# Nanobody swaps against a bacterial saccharopine dehydrogenase

Target, bacterial saccharopine dehydrogenase: MRVLVIGAGVTGANVLKQLQKNPAIEIVTADPRQEHHAVKEGIIDKVDIHEVLTPLTLKTVLDRTRPDLVLLAMAAEDMGLGKAPGIEILADALKQEISALSMVPVIEVTRVRR

Starting nanobody, numbered sequentially: DVQLVESGGGLVQAGGSLRLSCAASGFTVSRAALYWGRQAPGKGREWVSGIIASDGSTYYADSVKGRFTISRDNAKNTLYLQMNNLKPEDTALYYCARRAPTLGPAFYWGQGTQVTVSS

Modelled complex:
């Protein structure tokens, strides 16, 4: 089973630690940023994919990574959408559109305990 | 290149102990999730233990819990498996493994070290 984790920030780092407990899970990470919390904390060595996941890039990213499951572990600002007011509404709409268009199951992770 | 070299296997009587070592190169052991697996004759591979990245949380298969201890020495860049109270069913080729950070193979593997437990 291959899991694509979108976001290597604080939420993504916590998701990655949980997934690492099961060696039967293949893990692929995507985060378009230059610096990643999960890398700085030594949870992963590097991010596999630096492309932003949007409705427009969805097919290409899924074709490259071929996951069985997608975990959206990014905050709105981490999606590469900037810091403008109202960005949260745009980010939520994009995540909903990604979930609706994806032929692979998509789960949004907004908070991971521990 | 990532390399994993296991050592410390051998022949031991039931109830005995061994410590396996996995010398790592091409990466820092504290920055990767690392695992021990084994393959008994005529059987498939079985995951035995794991230690996740920076916080050092550990995992053990039920069959070895309480008897085996995974650890790492960051200064020596080495992973260990302390095996106590060994049983004949622990006889296997033992491998260390690291998750590959690419879209290729899921894991980098060592060649393994043989552990044989006699009754």

All structures and binding outcomes here are computed predictions, not measurements.

## Design 1

Is the nanobody a worse binder after S57W than the starting design is?

Prediction: No, it binds better. In CDR2, Ser57 has no stable partner, whereas tryptophan rests against target Lys21, probably covering the lysine's hydrocarbon stem with its broad ring. This becomes the running best.

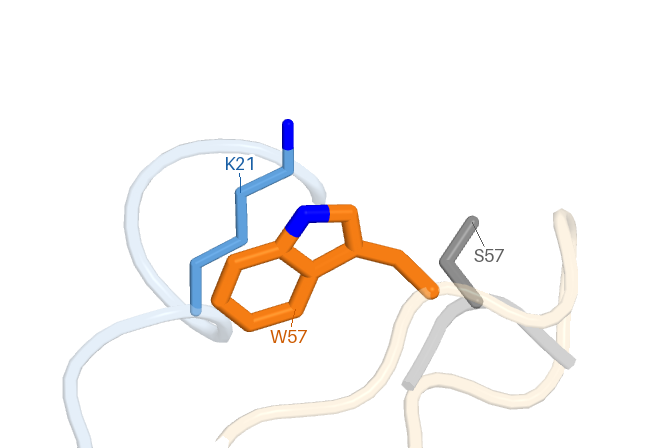
S57W beside target Lys21, with the old side chain gray, the new one orange and target residues blue. Throughout, dashed lines are the polar contacts of just the one model drawn; only those that persist from model to model count as bonds in the text.

## Design 2

Does the D55E, P101N, A106G variant bind less or more avidly than the running best?

Prediction: More avidly. Glu55 in CDR2, longer than aspartate, reaches target Lys17 to form a salt bridge. In CDR3, Asn101 trades packing on target Asp45 for a hydrogen bond to Asp48, while Gly106 gives up target Glu26. All three swaps carry forward, their separate contributions unknown.

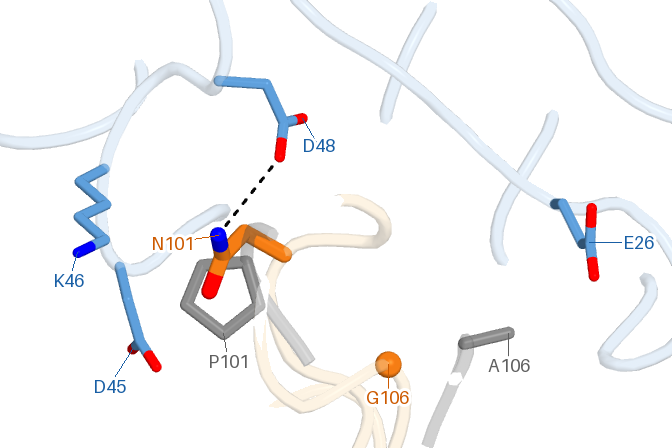
P101N and A106G with target Glu26, Asp45, Lys46 and Asp48.

## Design 3

Do R31Q, A53Y and Y59L improve complementarity with the target?

Prediction: No, binding worsens greatly. Gln31 in CDR1 only grazes target Glu41 and Gly42, where arginine packed. In CDR2, Leu59 moves from target Pro23 to Lys21. Tyr53 hydrogen-bonds to target Gln20, but binder Ile52 loses that residue, possibly through crowding.

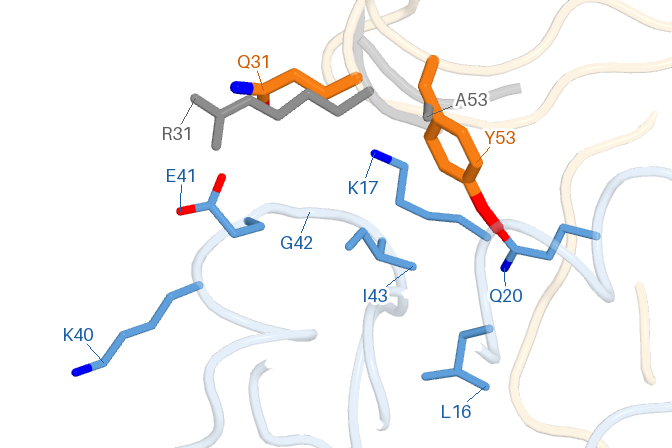
A53Y and R31Q with target Lys17, Gln20, Glu41, Gly42 and Ile43.

## Design 4

Is the nanobody a worse binder after E55I, Y59R and T102N?

Prediction: Yes, it binds worse. Ile55 touches target Lys17 and Arg114 but cannot form a salt bridge. Arg59 and Asn102 trade packing for hydrogen bonds to target Lys21 and Asp48, respectively, and binder Asn101 and Leu103 lose Asp48. The new bonds apparently fail to cover these losses.

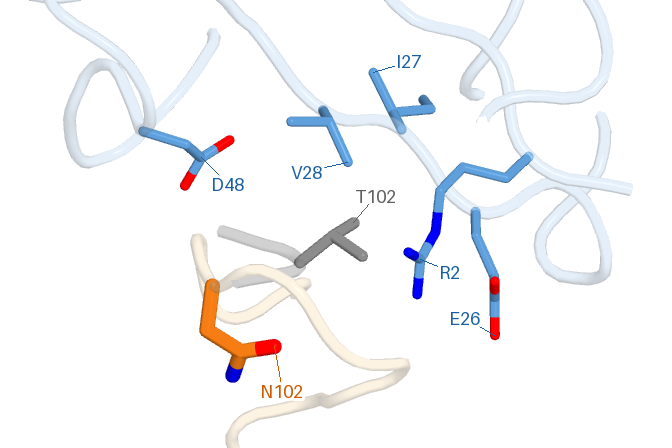
T102N with target Glu26, Ile27, Val28 and Asp48.

## Design 5

Does the R98K, R99A, A100N variant bind less or more avidly than the running best?

Prediction: Far less avidly. CDR3 loses Arg98's salt bridge to target Asp45 and Arg99's hydrogen bonds to the target backbone at Asn22 and Ile25. None of the replacements finds a lasting contact and the binder shifts, suggesting that the arginines anchor the loop.

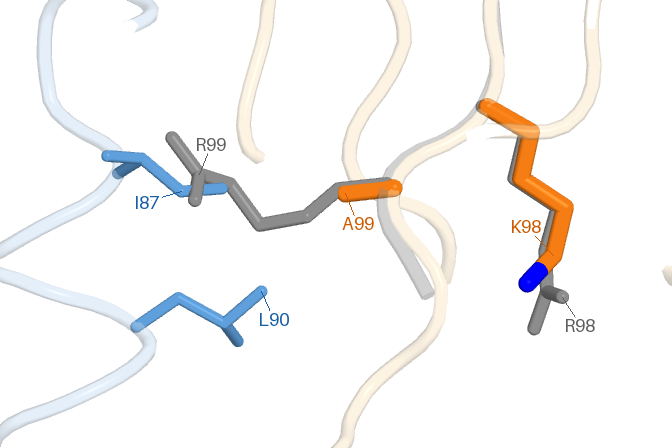
R99A and R98K with target Ile87 and Leu90, the old binder laid onto the new pose.

## Design 6

Does G104P improve the fit at the interface?

Prediction: Yes, binding improves. Pro104 only brushes target Arg2, but its CDR3 neighbours rearrange. Asn101 switches its hydrogen bond from target Asp48 to the Asp45 backbone, Leu103 gains target Thr65, Pro105 gains target Arg2, and Thr102 releases target Ile27 and Val28. Proline may stiffen the loop in a useful shape, and the swap is kept.

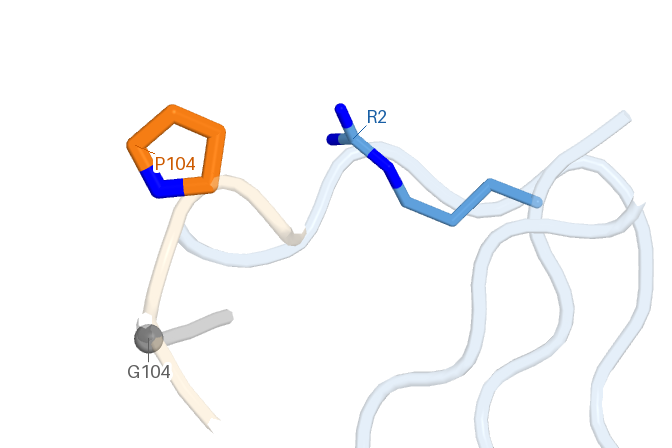
G104P near target Arg2, the old binder laid onto the new pose.

## Design 7

Do W57S, N101S and L103P make a worse binder than the running best?

Prediction: Yes, much worse. Ser57 abandons target Lys21, undoing an earlier gain. Ser101 meets target Lys46 instead of Ile44 and Asp45, and Pro103 meets target Asp48 instead of Val28 and Thr65. Reduced packing in two loops plausibly adds up.

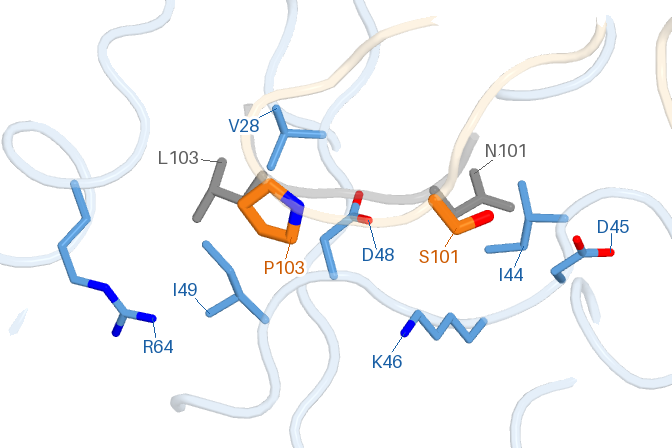
N101S and L103P with target Val28, Ile44, Asp45, Lys46 and Asp48.

## Design 8

Is binding less or more avid with Y35R, R99K and N101L?

Prediction: Far less avid. The variant cannot be placed reliably, so its contacts are unknown. Binder Tyr35, Arg99 and Asn101 all hydrogen-bond to the target backbone in the running best, and replacing them together probably removes much of what positions the nanobody.

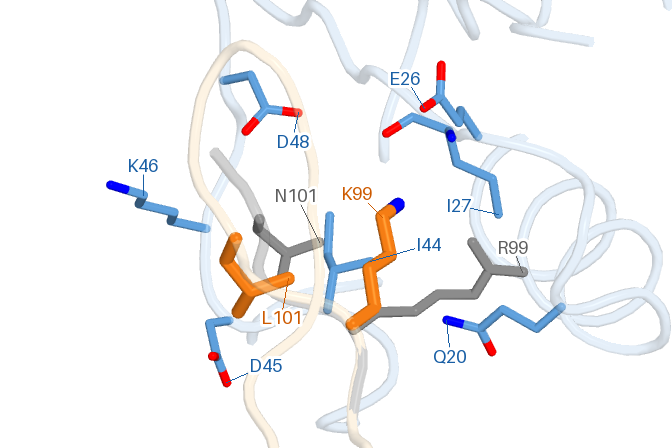
R99K and N101L with target Gln20, Ile27, Ile44 and Asp45, the variant laid onto the earlier pose.

## Design 9

Does Y35G improve complementarity with the target?

Prediction: No, binding worsens. Tyr35 in CDR1 lays its ring against target Pro23 and hydrogen-bonds to the backbone of target Gln20. Glycine does neither, so this lone swap points to the value of an aromatic ring with a polar tip.

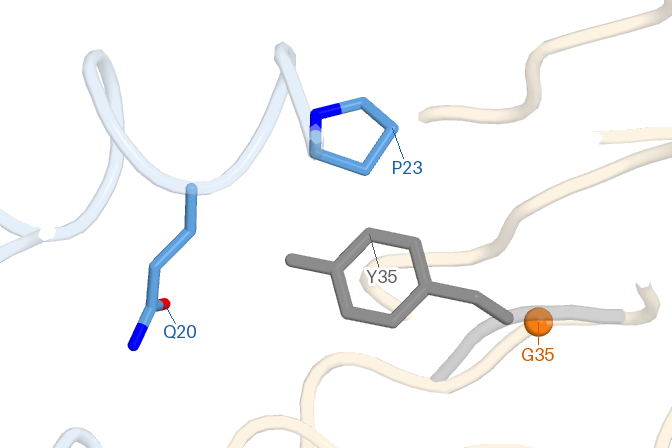
Y35G with target Gln20 and Pro23.

## Design 10

Is the nanobody a worse binder after P105G?

Prediction: Yes, it binds worse. Pro105 in CDR3 nestles against target Arg2, Glu26 and Val28, while glycine merely skims Glu26. Binder Leu103 also slips from target Thr65 to Asp48. Both the ring's surface and its rigidity may matter.

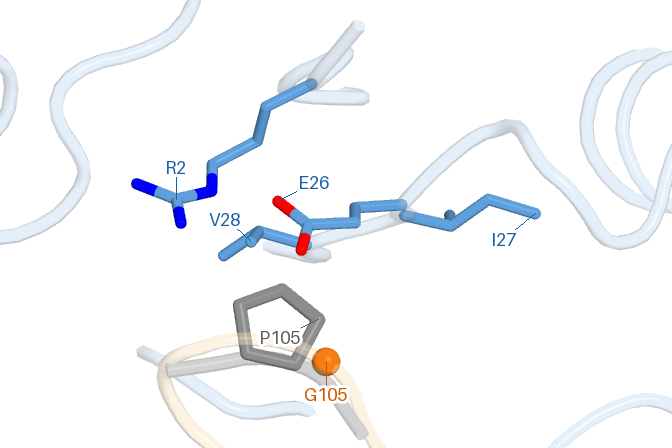
P105G with target Arg2, Glu26, Ile27 and Val28.

## Design 11

Does the F107W variant bind less or more avidly than the running best?

Prediction: About equally avidly. Either ring at this CDR3 position sits on target Pro23, and the larger one finds no additional partner. The running best keeps Phe107.

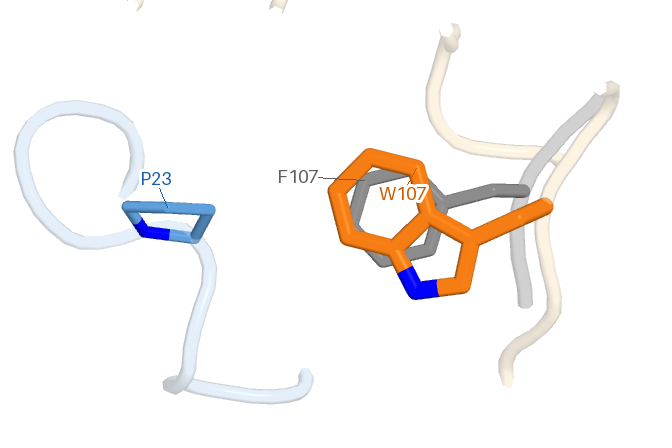
F107W beside target Pro23.

## Design 12

Do A32L, R99W and T102K improve the fit at the interface?

Prediction: No, binding worsens. Leu32 in CDR1 gains target Ile43 and Ile44, and Lys102 preserves a bond from its backbone to target Asp48. Trp99 lies against target Glu26 and Ile27 but lacks arginine's hydrogen bonds to the target backbone, a likely cost.

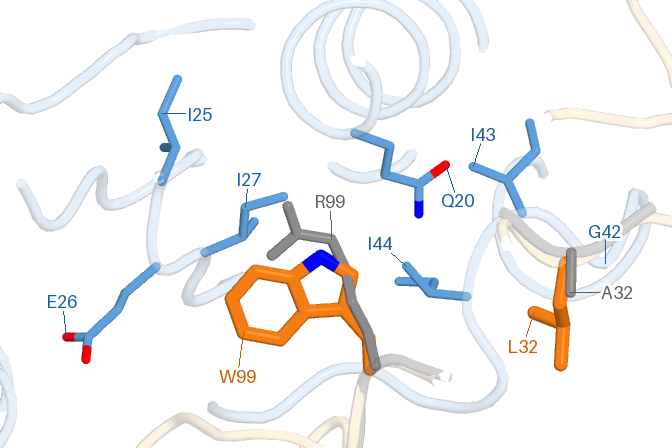
R99W and A32L with target Ile25, Glu26, Ile27, Ile43 and Ile44.

## Design 13

Does R98Y make a worse binder than the running best?

Prediction: Yes, it binds worse. Neutral tyrosine hardly reaches target Asp45, arginine's salt-bridge partner. Binder Asn101 now bonds to that aspartate's side chain instead of its backbone, and Leu103 gains target Ile49, but neither seems to replace the charge pair.

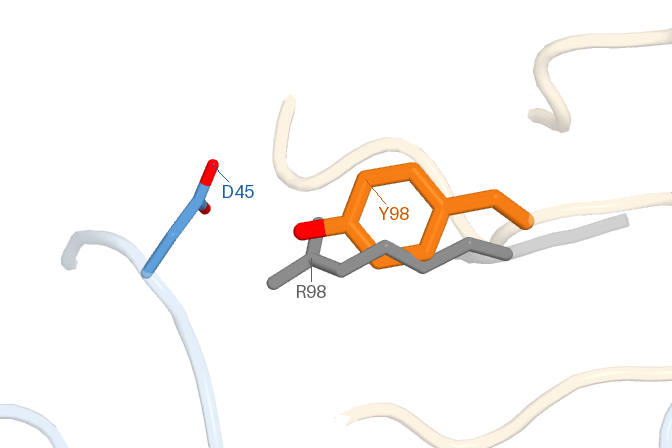
R98Y beside target Asp45.

## Design 14

Is binding less or more avid with R31G, S54R and Y59F?

Prediction: More avid. Arg54 in CDR2 takes over binder Arg31's hydrogen bond to the backbone of target Glu41 and adds a salt bridge. Phe59 settles on target Lys21 and Pro23, while binder Ile52, Ala53 and Trp57 close around target Lys17. The swaps carry forward together, and none can claim the gain alone.

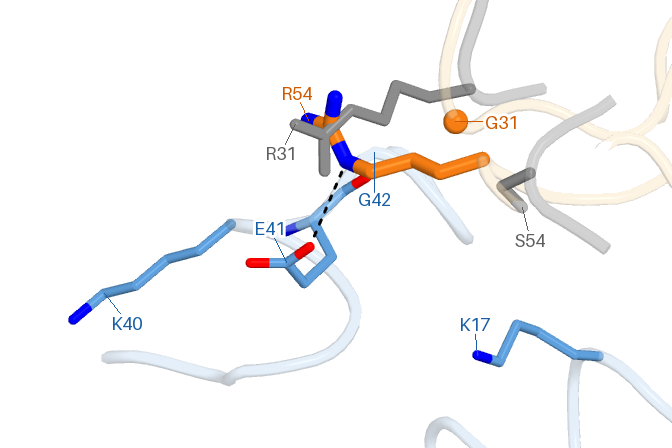
R31G and S54R with target Lys17, Lys40, Glu41 and Gly42.

## Design 15

Do G31K, W57S and P105I improve complementarity with the target?

Prediction: No, binding worsens sharply. Ile105 retains proline's partners and Lys31 makes only glancing contacts, but Ser57 loses target Lys17 and Lys21. Binder Arg54 also loses its salt bridge, and binder Glu55 approaches the like-charged target Glu41. A disrupted CDR2 is a plausible cause.

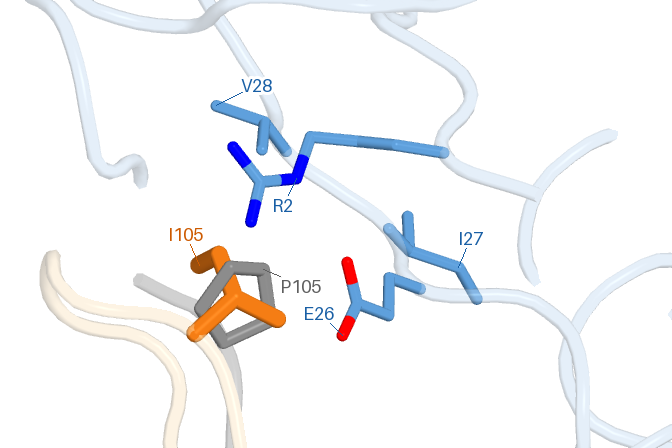
P105I with target Arg2, Glu26, Ile27 and Val28.

## Design 16

Is the nanobody a worse binder after G31R, T102P and G106A?

Prediction: Yes, much worse. Arg31 bonds to the backbone of target Val39, Pro102 meets target Lys46, and Ala106 has no stable partner. Binder Asn101 loses target Asp45, perhaps because proline reshapes CDR3, though the contacts do not fully explain so large a drop.

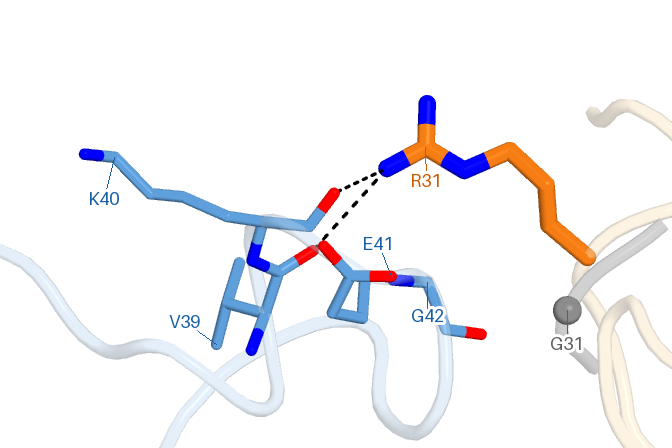
G31R with target Val39, Lys40, Glu41 and Gly42.

## Design 17

Does the G31L, N101W, T102H variant bind less or more avidly than the running best?

Prediction: About equally avidly. Trp101 forfeits the hydrogen bond to target Asp45 but spreads over target Gln20, Ile27 and Ile44, possibly an even trade. Leu31 rests on target Gly42, and His102 makes little contact. These swaps are not kept.

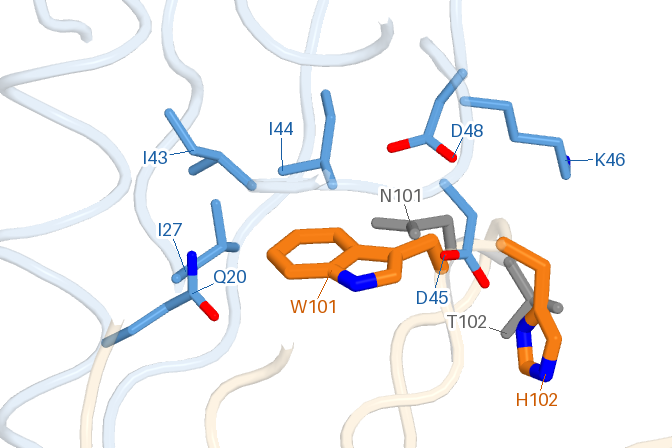
N101W and T102H with target Gln20, Ile27, Ile44, Asp45, Lys46 and Asp48.

## Design 18

Do R54S, F59Y and N101D improve the fit at the interface?

Prediction: No, binding is essentially unchanged. Ser54 loses target Glu41, and Tyr59 only grazes target Lys21. Asp101 keeps the bond to target Asp45's backbone despite their like charges, and its own backbone bonds to target Lys46. Either that compensates or the lost contacts matter little. The running best stands.

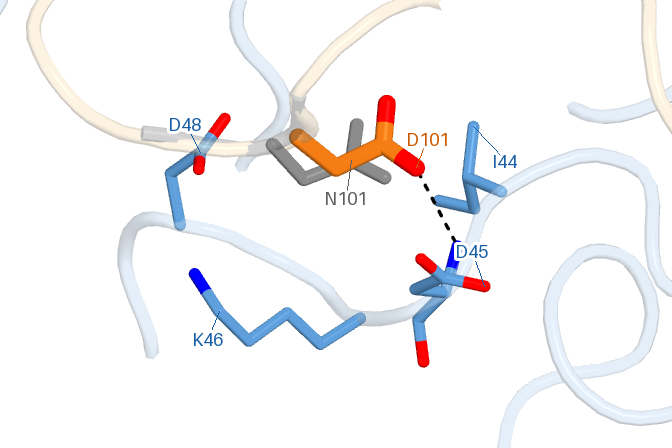
N101D with target Ile44, Asp45, Lys46 and Asp48.

## What the predictions favor

Design 14 is the overall best, predicted to bind far better than the start. It carries R31G, S54R, D55E, S57W, Y59F, P101N, G104P and A106G.

Final sequence: DVQLVESGGGLVQAGGSLRLSCAASGFTVSGAALYWGRQAPGKGREWVSGIIAREGWTFYADSVKGRFTISRDNAKNTLYLQMNNLKPEDTALYYCARRANTLPPGFYWGQGTQVTVSS

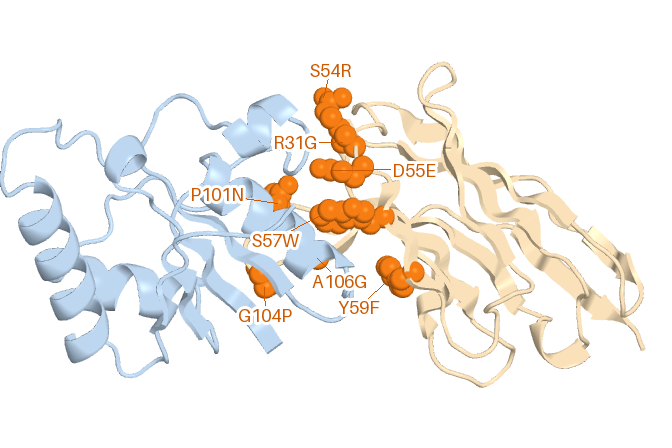
The final complex, target pale blue and binder pale orange, with side chains that differ from the start as orange spheres.

The predictions favor aromatic binder residues around target Lys17, Lys21 and Pro23, especially Tyr35 and Trp57, with phenylalanine or tryptophan at 107. In CDR3 they favor Arg98 opposite target Asp45, Arg99 bonding to the target backbone, and Leu103, Pro104 and Pro105 near target Val28 and Arg2. Support for Arg99, Leu103 and Glu55's salt bridge comes only from combined swaps.

Binder positions 31, 54, 59 and 101 accept alternatives in some combinations. The changes to avoid are shrinking Tyr35, Trp57 or Pro105, replacing the arginines at 98 and 99 and, less certainly, putting proline at 102 or 103.